Researcher: The target is L-2-amino-thiazoline-4-carboxylic acid hydrolase from Pseudomonadota: MSTNDLEKQLARKERDWQSMIRITHDFFHAWRKSVKDKHGEAAAKEMELAFWENVGVGTGEMYLKRGGKPEDLEQIAFTMQRASDVMGETAHMNKDGKDVLVVHTACPWMDSFRAAGLPNQCGEGCDRWFQVAAQTISPKVRVVTESQLPRGGDTCTRRFTLIG

The starting antibody Fv, numbered sequentially along each chain, is: VH: EVQLVESGGGVVQPGGSLRLSCAASGFTFSSYFMSWIRQAPGKGLEWVSGISDVYGVPYYRDSVKGRFTISRDNSRKTLYLQMNSLRAEDTAVYYCARALKPTGGRFSLGYWGQGTTVTVSS VL: DIVMTQTPLSLPVTPGEPASISCRSNQDLLDVSGNNLLEWYLQKPGQSPRLLIYKASKRASGVPDRFSGSGAGTDFTLRISRVEAEDVGVYYCMQPLYRPLTFGQGTKVDIK

Here is the predicted structure of the unmutated complex.
């Protein structure tokens, strides 16, 4: 297999990956619209948050099932940053003493929420995912949102702290 | 109707082993967090172990960790507690419990069986 | 482990009068959704425990409205507005937020 053939295969895989990100967002927004159309916006918002809570529980339990340490802030934050990378979100980690920050500088959820007619409304569900995933791993791990892109911030920044 | 029926209790010497079972019916077994709780004679309630619904993640109190193994078989709708290296302090009635809800009350102990007695005597 | 402390441990009651039981935790029981995760159980003589109250103040299905729960953070109370003879047994508080799950010592409620 030539170098040119490998480069073409990589480009196709990258396009397929980008398509799967869009399809994933389309699935979520189609479902949310179905709830809104049948039961109204208040129900859609309630169910959106419940959706992200269930995703958060799954994230936290998979971390534990794979042998993740309940009080290792770096390992926990890394798991969530890797999940963000897989979803095409631009994120990195910073340490701040014993605390760990997960910082998003760009996020396709902003674009997909705008396209769904819900501009700047992605933040609450994202916060719920972070908070519930951390609580599922250990209630002693707390996540606080310090800034959000949809609220005019330069980043979405979440601080992981360990209490008691 | 939610039903939980424990079995497998008995008399055993220190260092021995027992396997408790909890047969479940009347609900979607695979959707709920399940727990074992014990009560020593004349004493209060003590949560022993639990197992999650999503990935079957086990949880133990420290005093039984390494000696007890919780498991579930969703196809048989049965919860298990394998108890090894039993000690006199493990003597208790053991209750099986189901969570109140699949979400929003996932760790609540909403439904309880009648219990099975384990006696560890020298 | 989270320590749950009940007071009193023994509570003689007269039918028709109110009763209350206190439960204190050594850690805040507030979850990420703003719920106070504190539960109350009753174990009647010779029976398995039964859930009475969850999320500090919500009655479980089939629980009479004479039972009410209140409190937040670390301090919680179960109240029985008019005690009945059938309310005899041991009452436990429990926190379902932290693993391991932990119970209070129990409060034995008896008729005088």
């Amino acid at each position: 297999m030539s170098t040119n053939d490998l480069e073409k295969q990589l480009a196709r895989k990258e396009r397929d990956w980008q398509s799967m990100i869009r399809i994933t967002h389309d699935f979520f927004h189609a479902w949310r619209k179905s709830v809104k159309d049948k039961h109204g916006e208040a129900a859609a918002k309630e169910m959106e948050l419940a959706f992200w809570e269930n995703v958060g529980v799954g994230t936290g339990e998979m971390y534990l099932k794979r042998g993740g340490k309940p009080e290792d802030l770096e390992q926990i934050a890394f798991t969530m940053q890797r999940a963000s990378d897989v979803m095409g979100e631009t994120a990195h980690m910073n340490k701040d003493g014993k605390d760990v920050l997960v910082v998003h500088t760009a996020c396709p959820w902003m674009d997909s929420f705008r396209a769904a007619g819900l501009p700047n409304q992605c933040g609450e569900g994202c916060d719920r995912w972070f908070q519930v995933a951390a609580q599922t791993i250990s209630p002693k791990v707390r996540v606080v949102t310090e800034s959000q892109l949809p609220r005019g911030g330069d980043t979405c920044t979440r601080r992981f702290t360990l209490i008691g | 109707e939610v039903q939980l029926v424990e079995s497998g209790g008995g008399v055993v010497q220190p260092g021995g082993s027992l396997r408790l079972s909890c047969a479940a019916s009347g609900f979607t077994f695979s959707s709920y967090f399940m727990s074992w709780i014990r009560q020593a004679p004349g004493k209060g309630l003590e949560w022993v172990s639990g197992i999650s619904d999503v990935y079957g993640v086990p949880y133990y109190r420290d005093s039984v960790k390494g000696r007890f193994t919780i498991s579930r078989d969703n196809s048989r709708k049965t919860l298990y507690l394998q108890m090894n290296s039993l000690r006199a302090e493990d003597t208790a009635v053991y209750y099986c419990a189901r969570a109140l809800k699949p979400t929003g009350g996932r760790f609540s102990l909403g439904y309880w069986g009648q219990g099975t007695t384990v006696t560890v005597s020298s | 482990d989270i320590v749950m402390t009940q007071t009193p441990l023994s509570l003689p009651v007269t039918p028709g009068e109110p009763a209350s039981i206190s439960c204190r935790s050594n850690q805040d029981l507030l979850d990420v959704s703003g719920n106070n995760l504190l539960e109350w159980y009753l174990q009647k003589p010779g029976q398995s425990p039964r859930l009475l109250i969850y999320k500090a103040s919500k009655r479980a299905s089939g629980v009479p409205d004479r039972f009410s729960g209140s409190g937040a953070g670390t301090d919680f109370t179960l109240r029985i507005s008019r005690v009945e003879a059938e309310d005899v047994g041991v009452y436990y508080c429990m926190q379902p937020l932290y693993r391991p799950l932990t119970f209070g010592q129990g409060t034995k409620v008896d008729i005088k």

Modeller: Every structure and binding outcome here is a computed prediction, not a measurement.

Researcher: Tell me what VH Y59->M with VL L97->K does to affinity for the target.

Modeller: It lowers predicted affinity sharply. VH Y59 in CDR-H2 only grazes target L64, while VL L97 in CDR-L3 rests against target Q135 and P139. Lysine may suit that proline surface poorly, but the variant has no reliable pose, and neither mutation is tested alone.

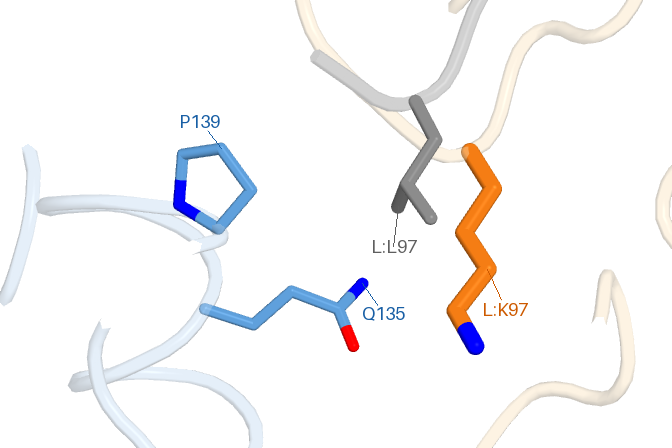
VL L97->K, with the old side chain gray, the new one orange, and target Q135 and P139 blue. The close-ups each come from a single predicted structure, whose polar contacts are dashed; the text goes by what most predictions agree on, which may be fewer bonds.

Researcher: Would ordering VH T103->S with VL D31->N give me a better binder than I have now?

Modeller: No, a much worse one is predicted. VH T103 in CDR-H3 brushes target N54, and VL D31 in CDR-L1 brushes target Q135. The variant cannot be placed confidently, and such light contacts do not explain the loss.

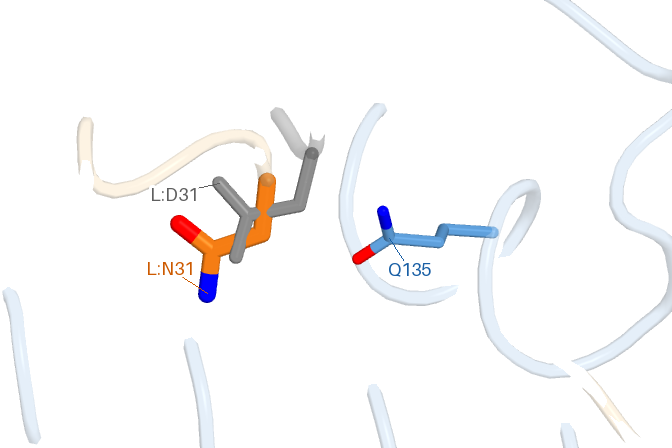
VL D31->N beside target Q135.

Researcher: Where does VH T103->R with VL L97->F and Y98->H land relative to the working design?

Modeller: Far below it in the predictions, with no dependable pose. VL Y98 in CDR-L3 lies against target P139 and hydrogen-bonds to target R142. The shorter histidine might miss that bond, though either bulkier replacement could also interfere.

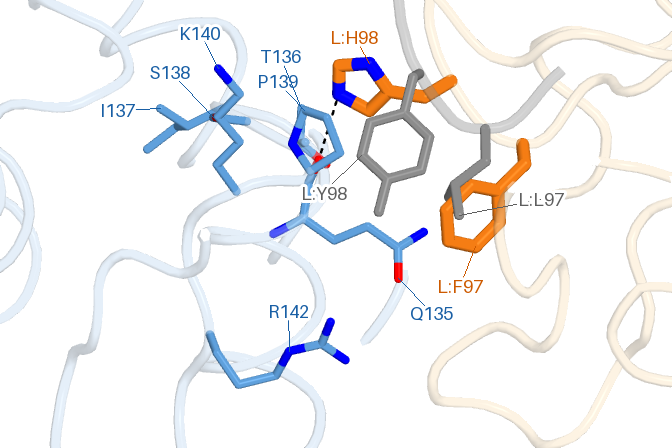
VL Y98->H and L97->F near target Q135, P139 and R142.

Researcher: What does VH Y59->L with VL V32->S and Y98->S do to affinity?

Modeller: It greatly lowers computed affinity. VL V32 in CDR-L1 nestles against target Q131 and Q135, with a backbone hydrogen bond to the latter. The new pose is uncertain, but two small serines plausibly give up useful packing surface.

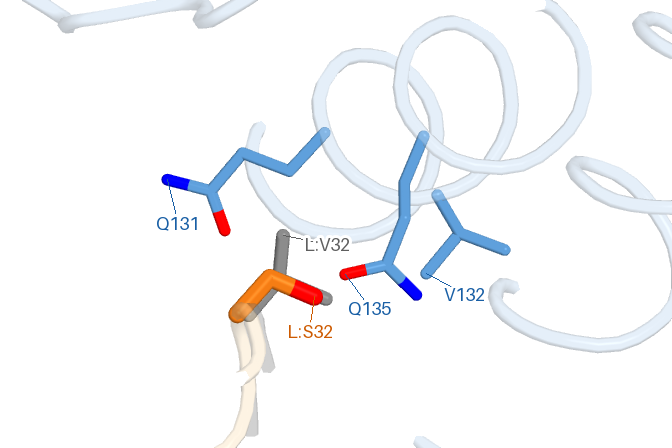
VL V32->S overlaid on the earlier pose, with target Q131, V132 and Q135.

Researcher: Would VH T103->S alone give me a better binder?

Modeller: No, a roughly equivalent one is expected, so threonine stays. Serine loses the faint contact with target N54 at little apparent cost. That points to VL D31->N, alone or in combination, as the problem in the earlier pair.

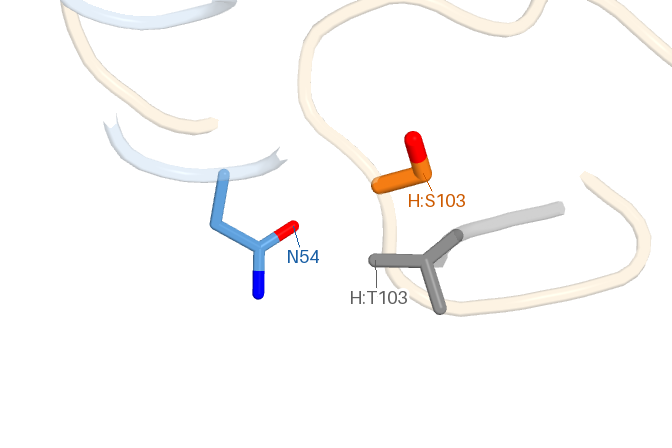
VH T103->S beside target N54.

Researcher: Where does VH S52->G with VL S33->R land?

Modeller: Far below the working design, as modelled. VH S52 in CDR-H2 hydrogen-bonds to target E61, and VL S33 in CDR-L1 to target E53. Glycine removes a hydroxyl, and arginine may be too long despite its complementary charge. Without a trustworthy pose, either explanation is tentative.

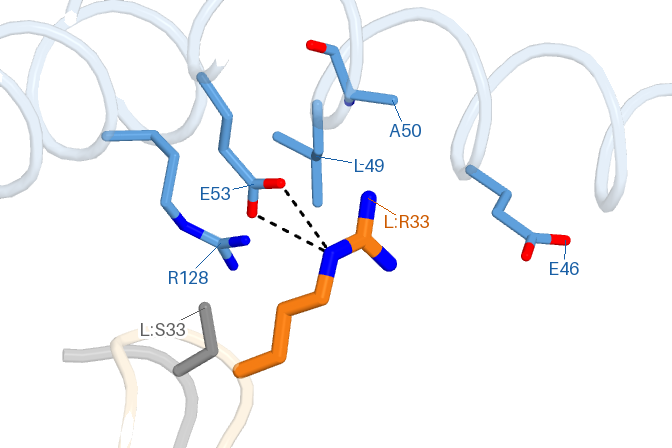
VL S33->R near target E46, E53 and R128.

Researcher: Tell me what VH S52->V with VL Y98->F does to affinity.

Modeller: It lowers predicted affinity steeply, leaving no credible pose. Each mutation deletes a hydroxyl, so the hydrogen bonds to target E61 and R142 are probably lost. This trial cannot separate their costs.

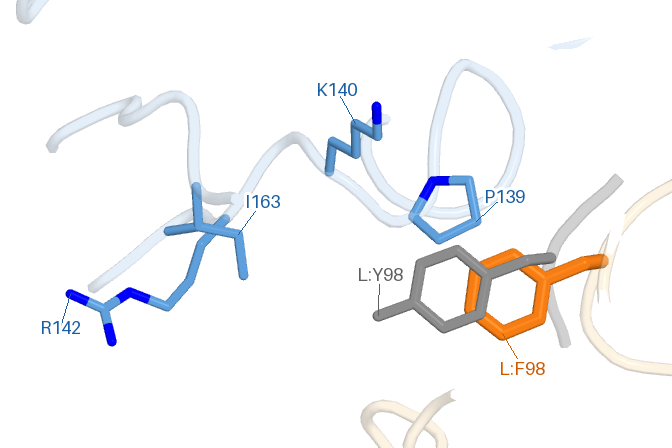
VL Y98->F near target P139, K140 and R142.

Researcher: Would ordering VH S52->D improve my binder?

Modeller: No, it is predicted to be far worse. Serine donates a hydrogen bond to target E61, whereas aspartate would bring a second negative charge. Repulsion is a likely cause, although the variant's placement is unresolved.

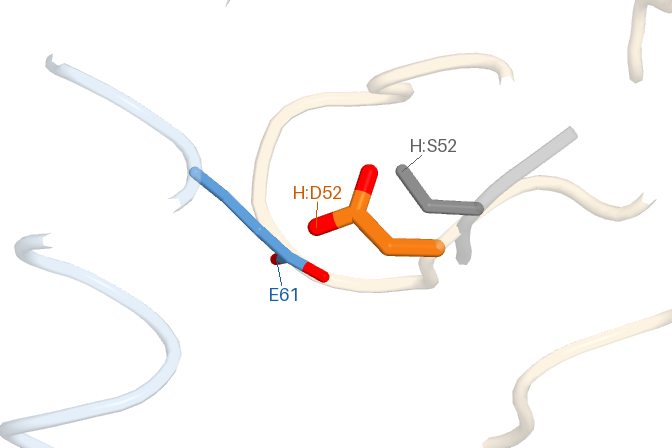
VH S52->D beside target E61.

Researcher: Where does VL S33->L land relative to the working design?

Modeller: Above it in the predictions, so it is carried forward. The hydrogen bond to target E53 gives way to packing against target E53 and R128. Charged residues have hydrocarbon stems, and leucine probably makes better use of those than serine does.

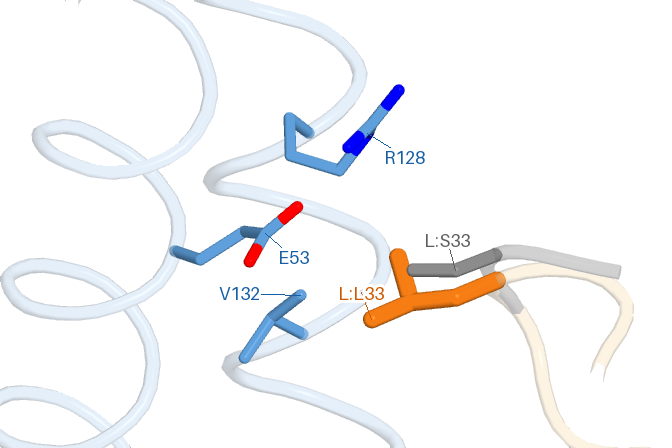
VL S33->L among target E53, R128 and V132.

Researcher: What does adding VH G56->D, P102->G and T103->V do to affinity?

Modeller: It raises modelled affinity, and all three join the working design. Where threonine only skimmed target N54, VH V103 sits against target E53 and V57. VH R106 in CDR-H3 also gains contact with target E61. VH positions 56 and 102 make no lasting target contact before or after. Valine's nonpolar surface may suit this helix, and glycine may let CDR-H3 adjust, but the credit belongs to the set.

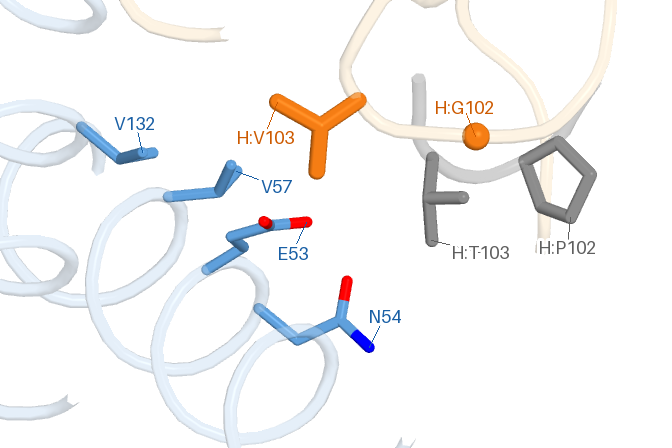
VH T103->V and P102->G near target E53, N54 and V57.

Researcher: Would ordering VH V54->T with VL L101->P give me a better binder?

Modeller: Yes, a better one is predicted, and both are kept. In CDR-H2, VH V54 lightly touches target V57, G58 and E61, while the similarly sized threonine hydrogen-bonds to that glutamate. VL position 101 in CDR-L3 has no steady target contact either way. Elsewhere, VL R99 gains a bond to the backbone of target I137, and VH V103 trades target V57 for V132. Both the hydroxyl and a reshaped loop could contribute.

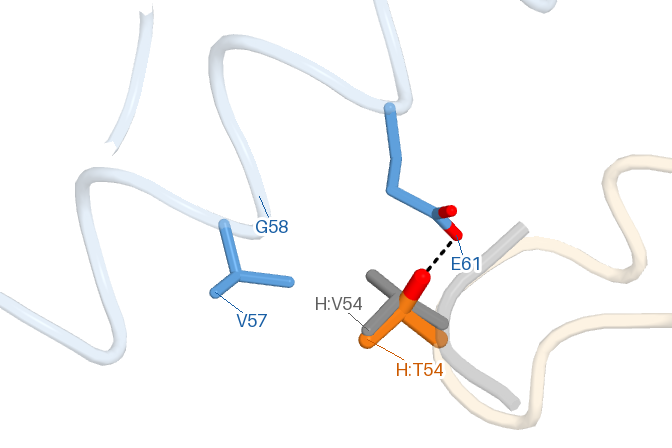
VH V54->T beside target V57, G58 and E61.

Researcher: Where does the variant with VL Y98->F and R99->T land?

Modeller: Below the working design, by prediction. Phenylalanine still lies against target P139 and K140 but loses the bond to target R142. Threonine loses arginine's bonds to the backbone of target T136 and I137, and VH Y59 comes off target L64. Aromatic packing alone seems unable to compensate.

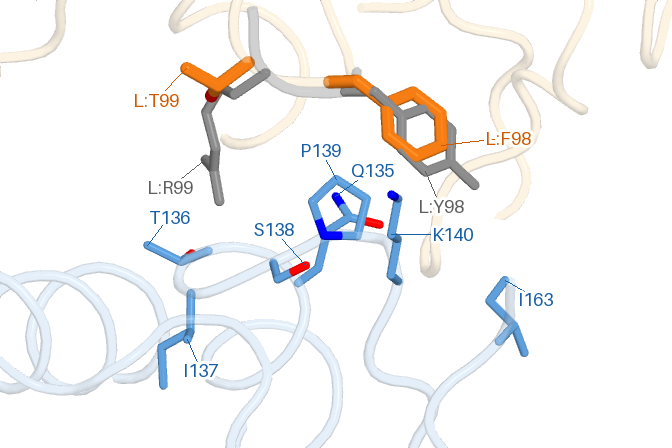
VL Y98->F and R99->T near target T136, I137, P139 and K140.

Researcher: Tell me what VH Y55->D and R106->N with VL Y98->R do to affinity.

Modeller: They lower expected affinity greatly, with no reliable pose. VH Y55 in CDR-H2 covers target G58, E61, M62 and K65, and VH R106 forms a salt bridge with target E61. Adding an acid while removing that positive charge is probably unfavorable, and VL R98 might repel target R142.

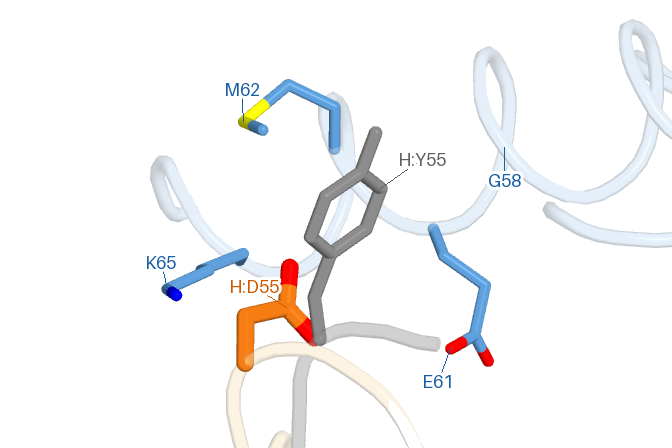
VH Y55->D overlaid on the earlier pose, with target G58, E61, M62 and K65.

Researcher: Would VH Y59->N with VL L97->Q give me a better binder?

Modeller: No, a far worse one in the predictions. In the working design, VH Y59 hydrogen-bonds to target E61 and leans on target L64, while asparagine holds neither. VL Q97 merely grazes target P139, giving up leucine's packing there and on target Q135. VH V57 picks up target L64, but VL V32 loses target V132. The amides appear to fill these sites poorly.

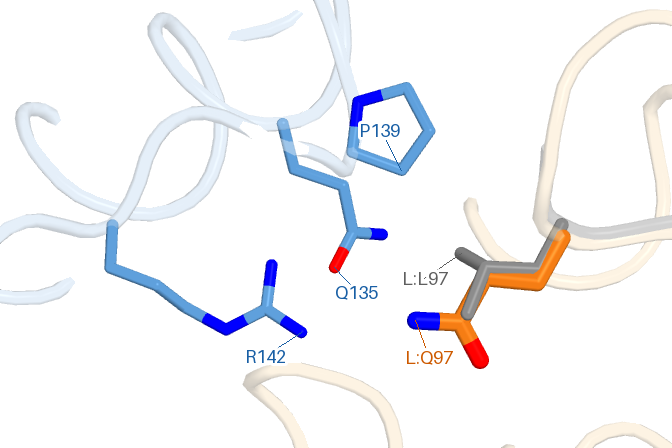
VL L97->Q near target Q135, P139 and R142.

Researcher: Where do VH Y55->H and V57->P with VL V32->I land?

Modeller: Far below the working design in computed binding. VH H55 keeps target G58 and M62 and a backbone bond to target K65, but loses tyrosine's packing against target E61 and K65. VH P57 keeps target E61 but loses K65. VL I32 loses target V132, and VL L33 loses target E53. These scattered losses may add up.

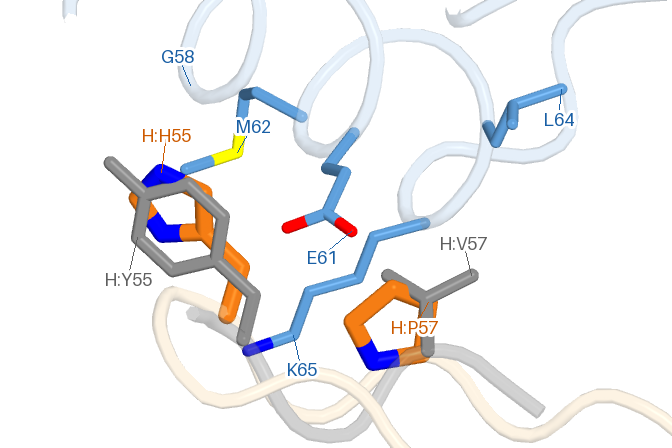
VH Y55->H and V57->P near target G58, E61, M62 and K65.

Researcher: Which design is best overall?

Modeller: The one carrying VH V54->T, G56->D, P102->G and T103->V with VL S33->L and L101->P. It is predicted to bind far better than the start, with a confidently modelled interface: VH: EVQLVESGGGVVQPGGSLRLSCAASGFTFSSYFMSWIRQAPGKGLEWVSGISDTYDVPYYRDSVKGRFTISRDNSRKTLYLQMNSLRAEDTAVYYCARALKGVGGRFSLGYWGQGTTVTVSS VL: DIVMTQTPLSLPVTPGEPASISCRSNQDLLDVLGNNLLEWYLQKPGQSPRLLIYKASKRASGVPDRFSGSGAGTDFTLRISRVEAEDVGVYYCMQPLYRPPTFGQGTKVDIK

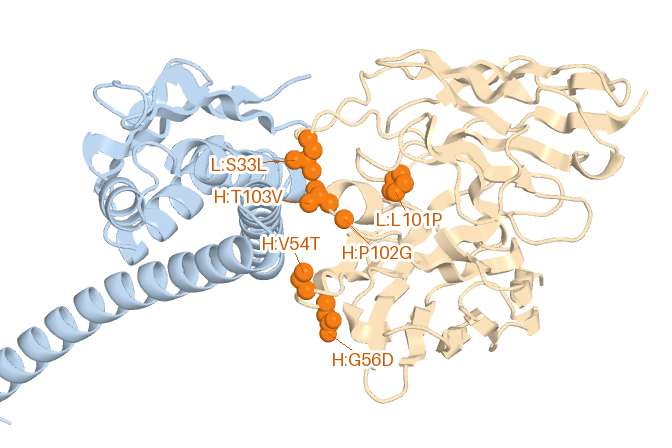
The final complex, with the target pale blue, the binder pale orange and the mutated side chains as orange spheres.

Researcher: What does this target want from a binder?

Modeller: The predictions favor hydrogen-bond donors and positive charge around target E61, supplied by VH S52, T54, Y59 and R106. Along the helices, they favor an aromatic at VH 55 and aliphatic side chains at VH 57 and 103 and VL 32 and 33. Around the target's P139 loop, they favor VL L97 for packing, VL Y98 for both ring and hydroxyl, and VL R99 for reaching the backbone.

They disfavor an acid at VH 52, beside target E61. With less certainty about individual positions, because the mutations come in groups, they also disfavor replacing VL D31, shortening the interface tyrosines, removing the CDR-L3 hydrogen bonds, or making VL 97 polar.